A nanobody against a GGDEF domain-containing protein

A threonine near the end of a helix sat at the center of this site, on a GGDEF domain-containing protein from Actinomycetota. The starting nanobody covered it and reached over the following loop to a strand, which CDR3 joined backbone to backbone. All structures and binding effects described here were computed, not measured.

Target sequence: MFTHDGLKDVLTHLAAPPLFYEELRREIARMERNGERFAILRLVLDLNFQKEVDVVNFSEAIVRATRGEELVARLGEFECAVLVRGNENAAENLLQRIAMNCTLQESALGFTTSHISSRAGESALDLLNRLDTLVLT

Starting nanobody: QVQLVESGGGLVQAGGSLRLSCGASGTLVSESIMGWYRQASGKQRELVASIMSPDNIVYADSVKGRFTISRDNAKNTVYLQMNSLKPEDTAVYYCKALVRRGNRYRTYWGQGTQVTVSS

Here is the predicted structure of the unmutated complex.
Amino acid sequence: MFTHDGLKDVLTHLAAPPLFYEELRREIARMERNGERFAILRLVLDLNFQKEVDVVNFSEAIVRATRGEELVARLGEFECAVLVRGNENAAENLLQRIAMNCTLQESALGFTTSHISSRAGESALDLLNRLDTLVLT
Amino acid sequence: QVQLVESGGGLVQAGGSLRLSCGASGTLVSESIMGWYRQASGKQRELVASIMSPDNIVYADSVKGRFTISRDNAKNTVYLQMNSLKPEDTAVYYCKALVRRGNRYRTYWGQGTQVTVSS
């Protein structure tokens, strides 16, 4: 597992899982108040690209593509997630920007993604369960 | 299997033009993010140009206004038109593809083609 202080990942400075779950709850509350949807974009580095430098480069490509209000987190050793403002189209557009940023890097990179859009009445657990049941391959 | 094959390199005088081609097999260039990189002797490989769509193209500052990346979906080929060539453009030029299949993205490289610009 990777090292963090409950807020930030030491290697990438991305949000750690506790901060991600806290922000997820805030995004759900915001959507319930004002009806504005969000999405979760999940990205996992492929087996052949799991050196520390790959994680750092991948996280930089993601951060460069995201807006200031969109939290980027490291949820596992080779897994990142983004809380995306908007629906499935916003998540797909962000994914395309991330992919473009990855092609601007010299190093080879491979990764797998999934994303879901929020639904009214879902808890954080409901959303995470939906995301976890998606086929990553 | 995805394969990228560069062609069109060679020797050209400064101020001249050259067109590189990257033929792809095993993927559609229309469904990939395609790019050109170059590596001069003793130097690190660097970006030259990358294309996601006609509206999303990136060029290195050193080649802006002189080089044009394009693709021909019917021929499954990406081109690099190089005009006003300079000796510092001398390098091996590589085609790169970031290929998406479903939810999976993976990078592939071509073998490279030599471009030499003489004074």
């Amino acid at each position: 597992m990777f090292t963090h202080d409950g807020l930030k990942d030491v290697l990438t400075h991305l949000a750690a899982p506790p901060l991600f779950y806290e922000e997820l709850r805030r995004e759900i509350a915001r959507m319930e108040r004002n009806g504005e949807r969000f999405a979760i974009l999940r990205l996992v580095l492929d087996l052949n690209f799991q050196k520390e430098v790959d994680v750092v480069n991948f996280s930089e490509a993601i951060v460069r593509a995201t807006r200031g209000e969109e939290l980027v987190a490291r949820l596992g050793e080779f897994e990142c997630a983004v809380l995306v403002r908007g629906n499935e189209n916003a998540a797909e557009n962000l994914l395309q920007r991330i992919a473009m940023n990855c092609t601007l890097q010299e190093s080879a990179l491979g990764f797998t993604t999934s994303h879901i859009s929020s639904r009214a009445g879902e808890s954080a657990l409901d959303l995470l369960n939906r995301l976890d049941t998606l086929v990553l391959t | 299997q995805v394969q990228l094959v560069e062609s069109g390199g060679g020797l050209v005088q400064a101020g001249g033009s050259l067109r590189l081609s990257c033929g792809a097999s095993g993927t559609l260039v229309s469904e990939s993010i395609m790019g050109w990189y170059r590596q001069a002797s003793g130097k690190q490989r660097e970006l030259v140009a990358s294309i996601m769509s006609p509206d999303n193209i990136v060029y290195a500052d050193s080649v802006k206004g002189r080089f044009t990346i394009s693709r021909d979906n019917a021929k499954n080929t990406v081109y690099l038109q190089m005009n006003s060539l300079k000796p510092e453009d001398t390098a091996v030029y590589y085609c790169k593809a970031l290929v998406r299949r479903g939810n999976r993205y993976r990078t592939y490289w071509g073998q490279g083609t030599q471009v030499t610009v003489s004074s």

Numbering is sequential along each chain, not by an antibody scheme, and the threonine is the target's Thr103. Mutations were always in the nanobody, each mutant being built from and compared with the best design so far, the parent.

1. N56G+Y105S. Asn56 in CDR2 grazed target Met100, while Tyr105 in CDR3 lay against target Leu95, Ala99, Phe111 and Thr113 and paired with the Phe111 backbone. The mutant's predicted affinity came out far behind the parent's, and it had no reliable pose. Serine probably left the hydrophobic patch between helix and strand unfilled, though the glycine may have contributed.

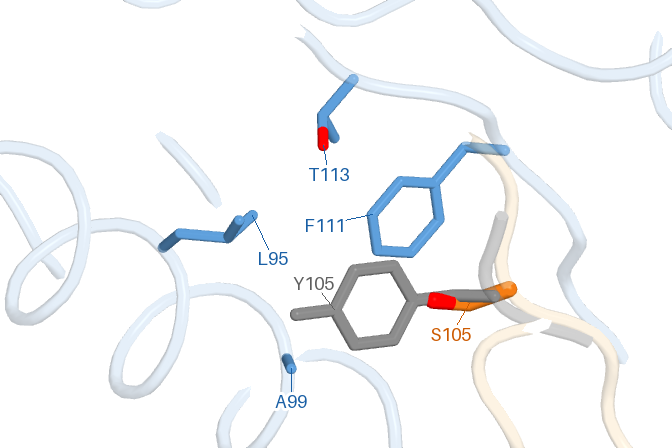
Y105S overlaid on the parent's pose near target Leu95, Ala99, Phe111 and Thr113, with the old side chain gray, the new one orange and target residues blue. The close-ups each come from a single predicted structure, whose polar contacts are dashed; the text counts only contacts that most of the models share.

2. I33V+M52L+L98M. All three faced the target helix: Ile33 touched its Ala99, Met100 and Thr103, Met52 its Gln96 and Met100, and Leu98 its Ala99 and Thr103. The short version: likely better binding, and this became the parent. Val33 and Leu52 kept the old contacts, Met98 also reached target Cys102, and the nanobody's Lys96 gained a hydrogen bond to the target's Ser107 backbone. Methionine's longer reach may have helped, but this mutant could not apportion credit.

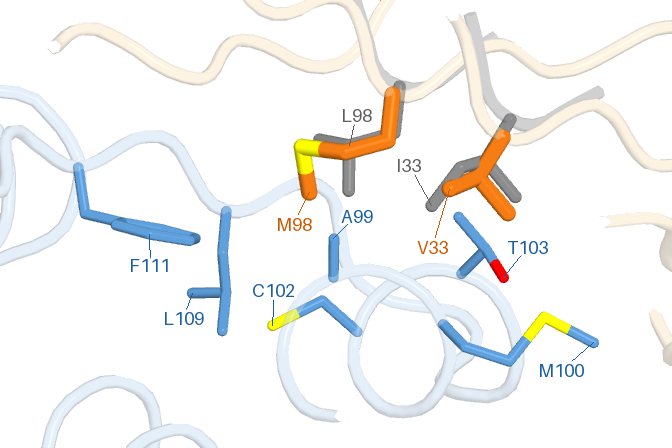
L98M and I33V beside target Ala99, Met100, Cys102 and Thr103.

3. V58P+R100G+N103T. Val58 rested on target Met100 and Leu104, Arg100 formed a salt bridge with target Glu92, and Asn103 paired with the backbone of target Thr113. The modelled interface was far poorer than the parent's, with no convincing placement. Glycine removed a charge partner, and any of the three could have distorted the local backbone.

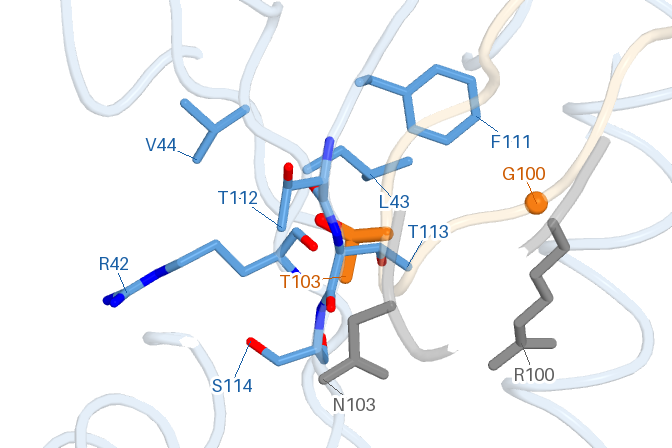
N103T and R100G overlaid on the parent's pose near target Phe111, Thr112 and Thr113.

4. R100D+R104N. These CDR3 arginines formed salt bridges with target Glu92 and Asp46 respectively, and Arg104 also touched target Thr112. Taken together, the mutations appeared to disfavor binding strongly, and the model found no settled complex. Both positive charges were gone, and Asp100 would probably have repelled the glutamate.

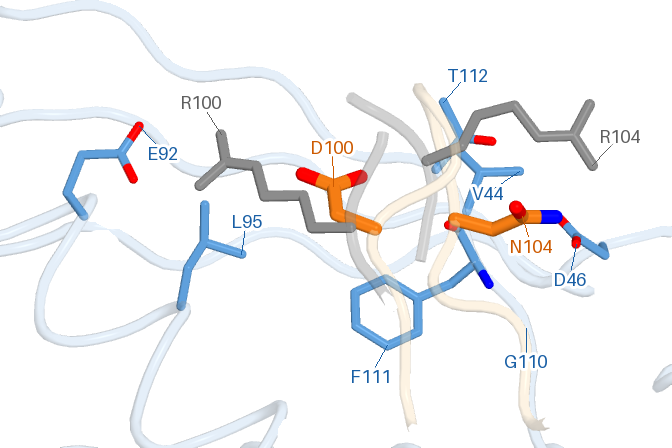
R104N and R100D overlaid on the parent's pose near target Asp46 and Glu92.

5. S50T+K96R. Ser50 touched target Met100 and hydrogen-bonded to target Thr103, while Lys96 bonded to the target backbone at Cys102, Thr103, Gln105 and Ser107. For this mutant, predicted binding was lower. Thr50 behaved like the serine, but Arg96 kept only Thr103 and Ser107, and the nanobody's Tyr37 lost contacts with target Leu104, Gln105 and Glu106. Lysine's compact ammonium group probably fitted the carbonyls at the helix end better than a flat guanidinium, although the threonine's effect was not separated.

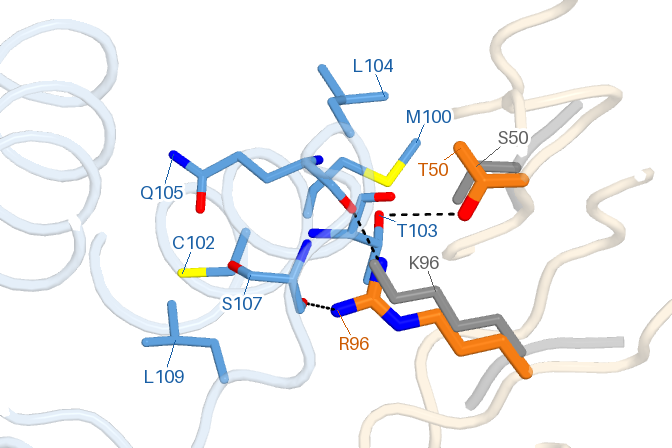
K96R and S50T beside target Cys102, Thr103, Gln105 and Ser107.

6. V58I+N103W+Y105F. Val58 sat on target Met100 and Leu104, while Asn103 and Tyr105 paired with the target strand at Thr113 and Phe111. Introducing these mutations was predicted to lower binding sharply, and the pose became uncertain. Tryptophan was the most drastic change and may have crowded the strand, but that was only a suspicion.

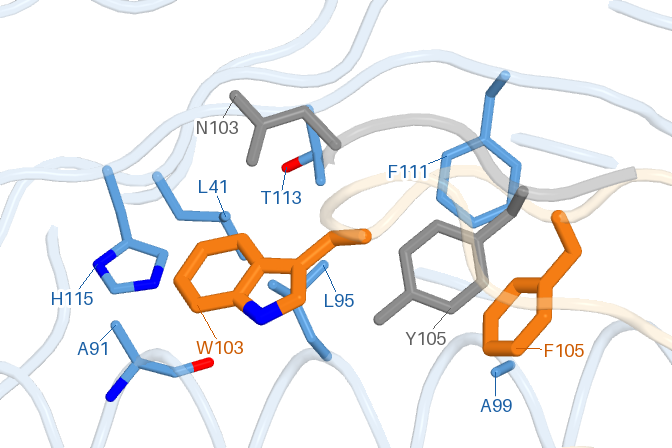
N103W and Y105F overlaid on the parent's pose near target Leu95, Phe111 and Thr113.

7. V58S+M98V+R106I. Val58 covered target Met100 and Leu104, Met98 touched target Ala99, Cys102 and Thr103, and Arg106 only brushed target Asp46, Leu109 and Gly110. Computed affinity fell far behind the parent's, without a dependable pose. A polar serine and a short valine plausibly thinned the hydrophobic cover over the helix.

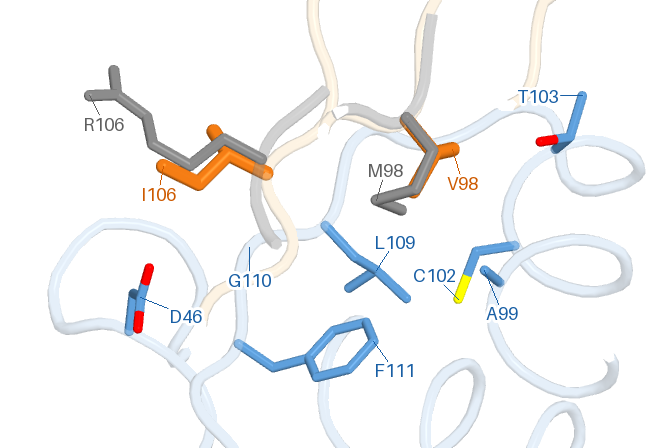
M98V and R106I near target Ala99, Cys102, Leu109 and Gly110.

8. K96Y+R100T. Lys96 bound the target backbone around the helix end, and Arg100 paired with target Glu92. In short, binding was likely much worse, and the nanobody could not be placed with confidence. Tyrosine could hardly have engaged those carbonyls as lysine did, and threonine could not form the salt bridge; either might have sufficed.

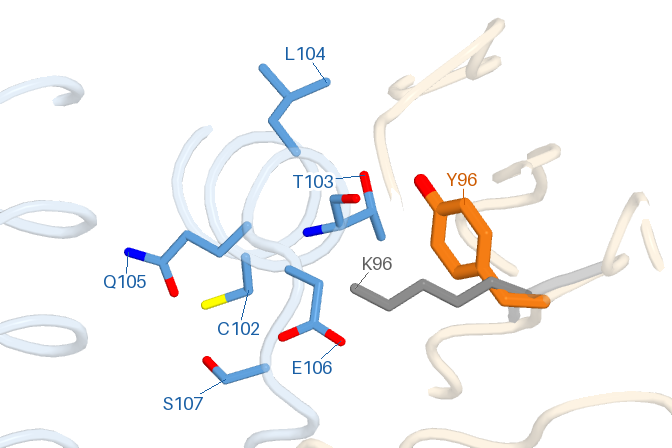
K96Y overlaid on the parent's pose near target Cys102, Thr103, Gln105 and Ser107.

9. S50E+Y105S. Ser50 lay against target Met100 and Thr103, and Tyr105 against target Ala99, Phe111 and Thr113. The predicted interaction was far weaker than the parent's, and no clear arrangement emerged. A second heavy loss with Ser105 suggested that the ring mattered, though pressing a glutamate against the helix could also have been costly.

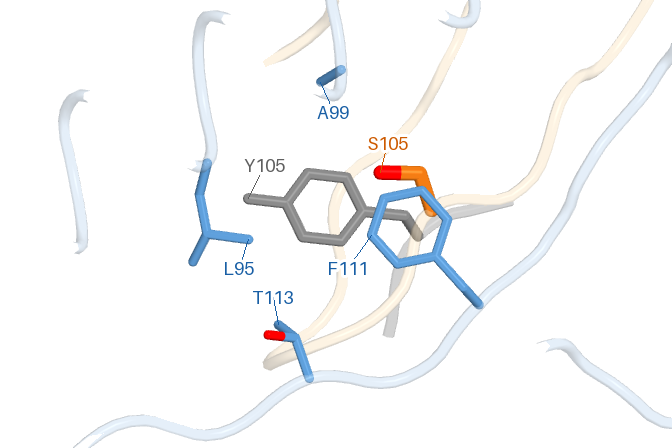
Y105S overlaid on the parent's pose near target Leu95, Ala99, Phe111 and Thr113.

10. M98L+T107S. Met98 touched target Ala99, Cys102 and Thr103, while Thr107 rested on target Ala108 and hydrogen-bonded to the target's Leu109 backbone. As a pair, these appeared strongly unfavorable for binding in the model. Leu98 no longer reached Cys102, whereas Ser107 kept the threonine's contacts. So modest a difference did not explain the size of the drop.

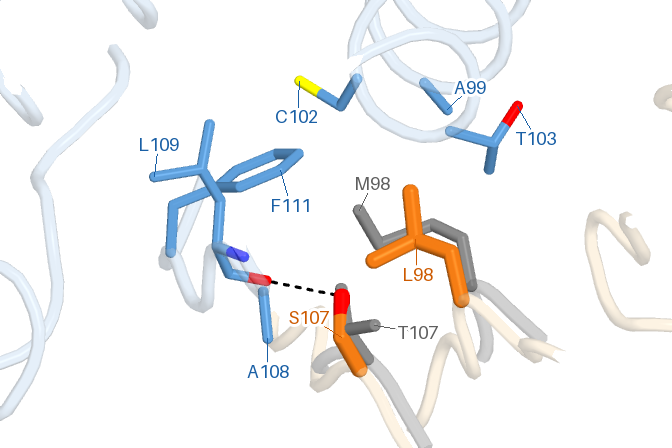
M98L and T107S beside target Ala99, Cys102, Ala108 and Leu109.

11. R106Y+T107A. Arg106 skimmed target Asp46, Leu109 and Gly110, and Thr107 held target Ala108 and Leu109. Here predicted binding was much lower, and the pose was unresolved. Alanine lacked both the hydroxyl and the β-branching that favors an extended backbone, which may have loosened the grip on the target loop. The bulky tyrosine was another candidate.

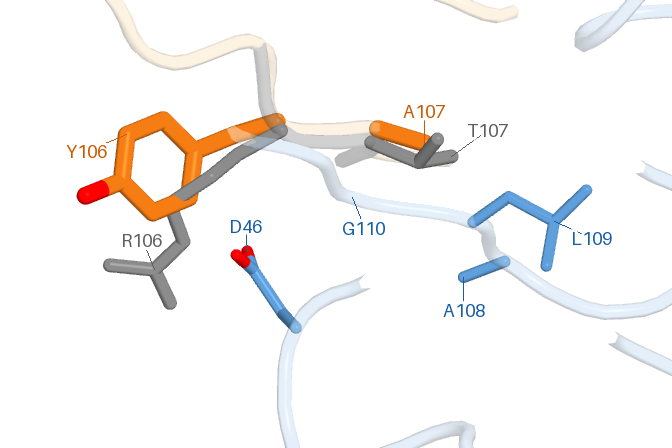
T107A and R106Y near target Asp46, Ala108, Leu109 and Gly110.

12. Y105F+R106S. Tyr105 touched target Ala99, Phe111 and Thr113, while Arg106 made only glancing contacts nearby. Introducing the pair was predicted to raise binding, and it was carried forward. Phe105 kept those contacts and the backbone pairing and added target Leu95, Ser106 stayed marginal, and the nanobody's Asn103 gained a hydrogen bond to the target's Thr113 backbone. A ring without a hydroxyl may have suited this hydrophobic patch, though the serine could share the credit. In hindsight, Y105F seemed an unlikely culprit in mutant 6.

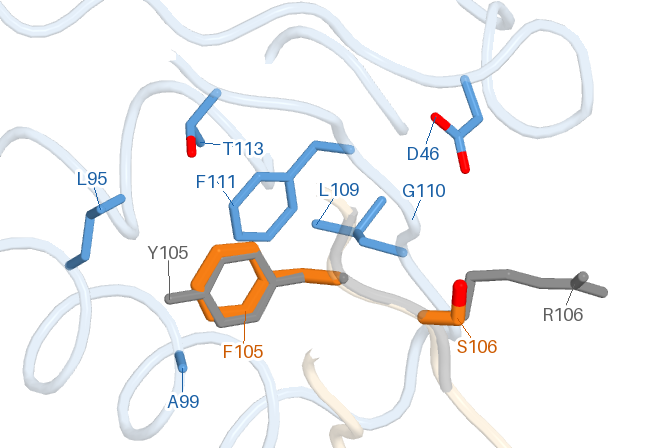
Y105F and R106S beside target Leu95, Ala99, Gly110, Phe111 and Thr113.

13. S50Q+L52E+N103G. Ser50 touched target Met100 and Thr103, Leu52 touched target Gln96 and Met100, and Asn103 was hydrogen-bonded to target Thr113. Expected affinity came out far behind the parent's, with no trustworthy pose. Long polar side chains probably fitted poorly against the methionine, and glycine may have made the strand-pairing segment too flexible.

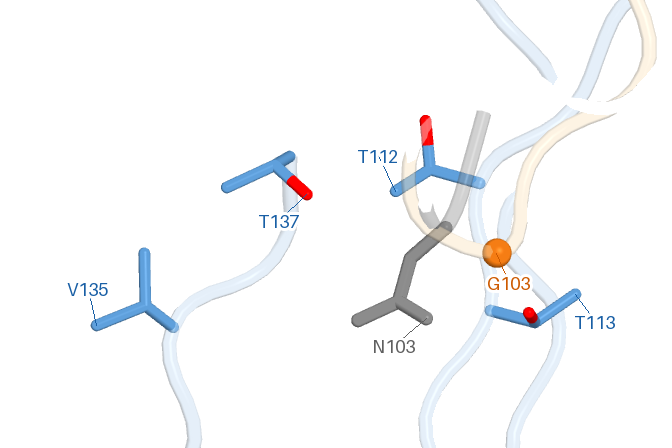
N103G overlaid on the parent's pose near target Thr112, Thr113, Val135 and Thr137.

14. E31V. Glu31 in CDR1 had no persistent contact with the target. The short version: likely better binding, so Val31 was kept. The valine made no lasting contact either, and the nanobody's Arg45, Leu52 and Lys96 lost contacts with target Glu106, Met100 and Cys102 respectively. The contacts did not explain the gain; removing a negative charge near an acidic target was one possibility.

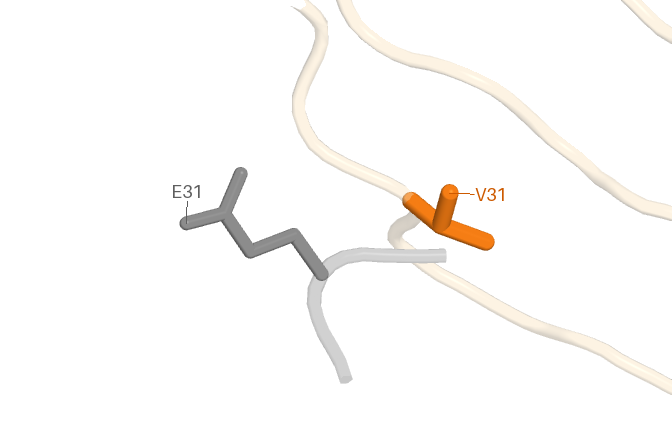
E31V, with no target residue close enough to be drawn.

15. V33L+R104Y. Val33 sat on target Ala99, Met100 and Thr103, and Arg104 formed a salt bridge with target Asp46. The computed interface was much worse than the parent's, and its geometry was left in doubt. Leucine may have fitted badly where β-branched isoleucine and valine had both sat, or losing the arginine's charge may have been responsible.

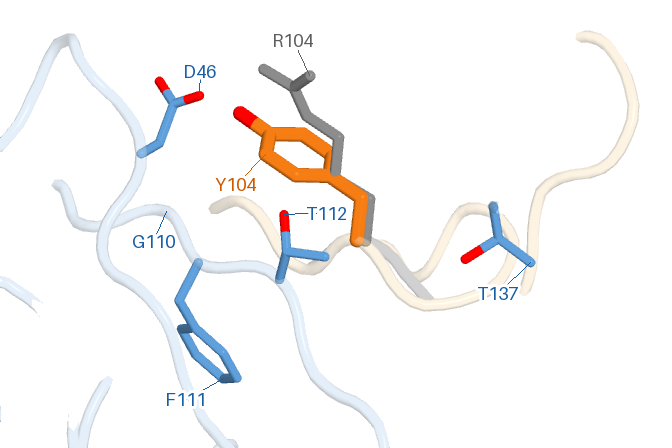
R104Y near target Asp46, Gly110, Phe111 and Thr112.

16. S32I+S53N. Ser32 hydrogen-bonded to target Gln96, while Ser53 had no regular partner on the target. Together, the mutations appeared to favor binding in the model, and both entered the parent. Ile32 packed against target Gln96 and Ala99, Asn53 stayed clear, and the nanobody's Thr107 lost its main-chain pairing with target Leu109. Extra hydrophobic cover on the helix was the likeliest reason, though an indirect effect of Asn53 was not excluded.

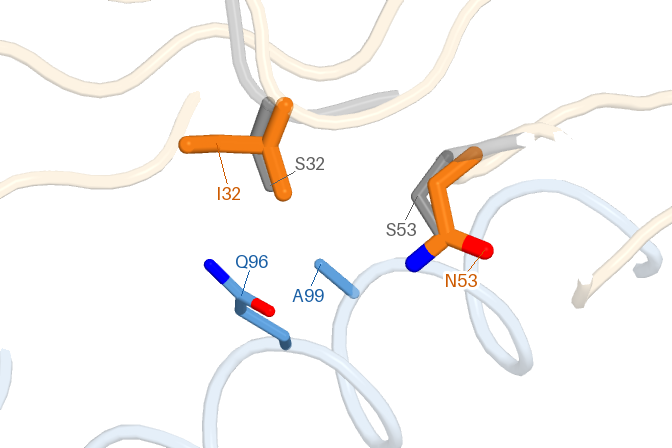
S32I and S53N with target Gln96 and Ala99.

17. M98L. Met98 lay against target Ala99 and Cys102. For this reversion, predicted binding was lower. Leu98 touched only Ala99. The nanobody's Thr107 regained its pairing with target Leu109, but its Ile32, Phe105 and Thr107 lost packing against target Gln96, Ala99 and Ala108 respectively. This isolated a preference for methionine, probably because its unbranched chain reached the cysteine.

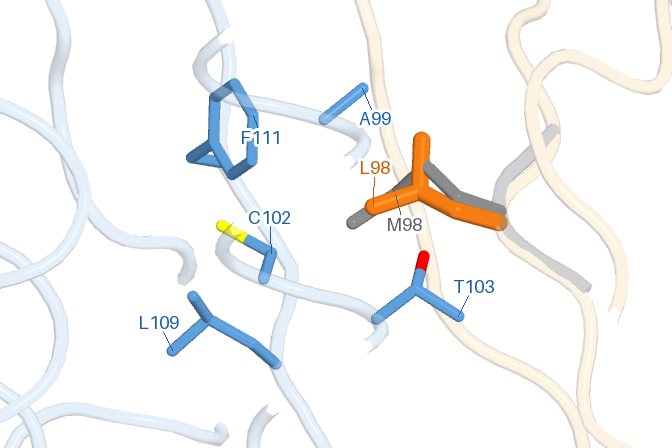
M98L beside target Ala99, Cys102 and Thr103.

18. S50P. Ser50, at the start of CDR2, touched target Met100. Introducing proline was predicted to lower binding greatly. Pro50 touched both target Met100 and Leu104, but the nanobody's Leu47 lost Leu104, and its Tyr37 and Arg45 lost their packing and salt bridge with target Glu106. The rigid ring probably disturbed the sheet that presented these framework residues.

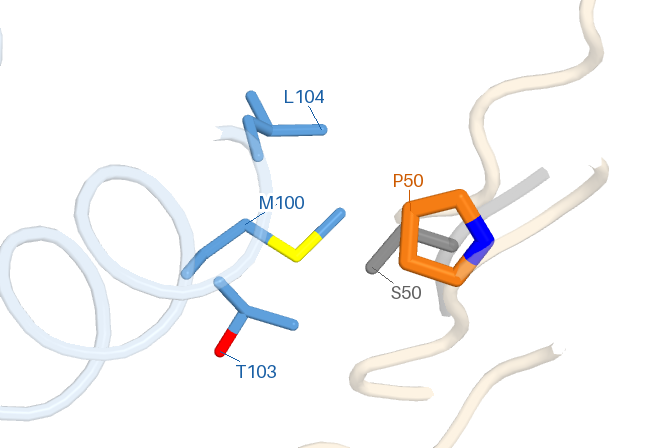
S50P beside target Met100, Thr103 and Leu104.

The best design was mutant 16, carrying E31V+S32I+I33V+M52L+S53N+L98M+Y105F+R106S. It was predicted to bind far better than the starting nanobody, with a confidently modelled interface.

Final nanobody: QVQLVESGGGLVQAGGSLRLSCGASGTLVSVIVMGWYRQASGKQRELVASILNPDNIVYADSVKGRFTISRDNAKNTVYLQMNSLKPEDTAVYYCKAMVRRGNRFSTYWGQGTQVTVSS

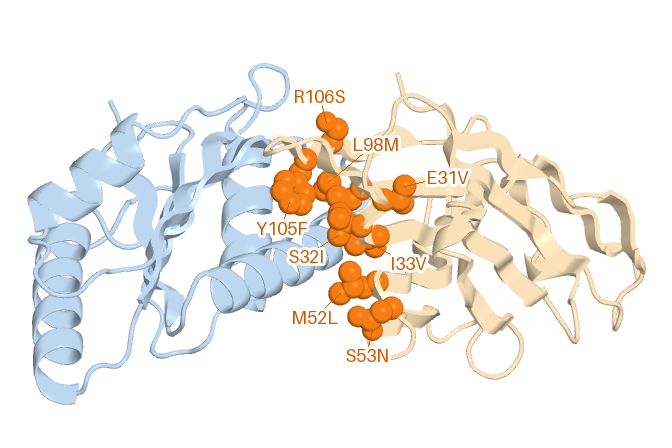
The final complex, with the target pale blue, the nanobody pale orange and side chains that differ from the start as orange spheres.

The predictions favored hydrophobic cover along the target helix from Gln96 to Leu104, supplied by the nanobody's Ile32, Val33, Leu47, Leu52, Val58 and especially an unbranched Met98 reaching target Cys102. Between helix and strand they favored an aromatic ring, Phe105, against target Leu95, Ala99 and Phe111. Beside this interface, they preferred valine to glutamate at nanobody position 31.

The favored polar contacts were the nanobody's Lys96 and Tyr37 on the target backbone at the helix end, its Arg100 and Arg45 opposite target Glu92 and Glu106, and its Thr107 at target Leu109. Its Asn103 and Phe105 paired with the target strand at Thr113 and Phe111. Arg104 also seemed worth keeping, although its bridge to target Asp46 was not evident in the final model.

In the nanobody, the predictions argued most directly against proline at 50 and leucine at 98. On the weaker evidence of combined mutations, they also discouraged enlarging Ser50, shrinking the ring at 105, and replacing Val58, Lys96, Arg100, Asn103, Arg104 or Thr107.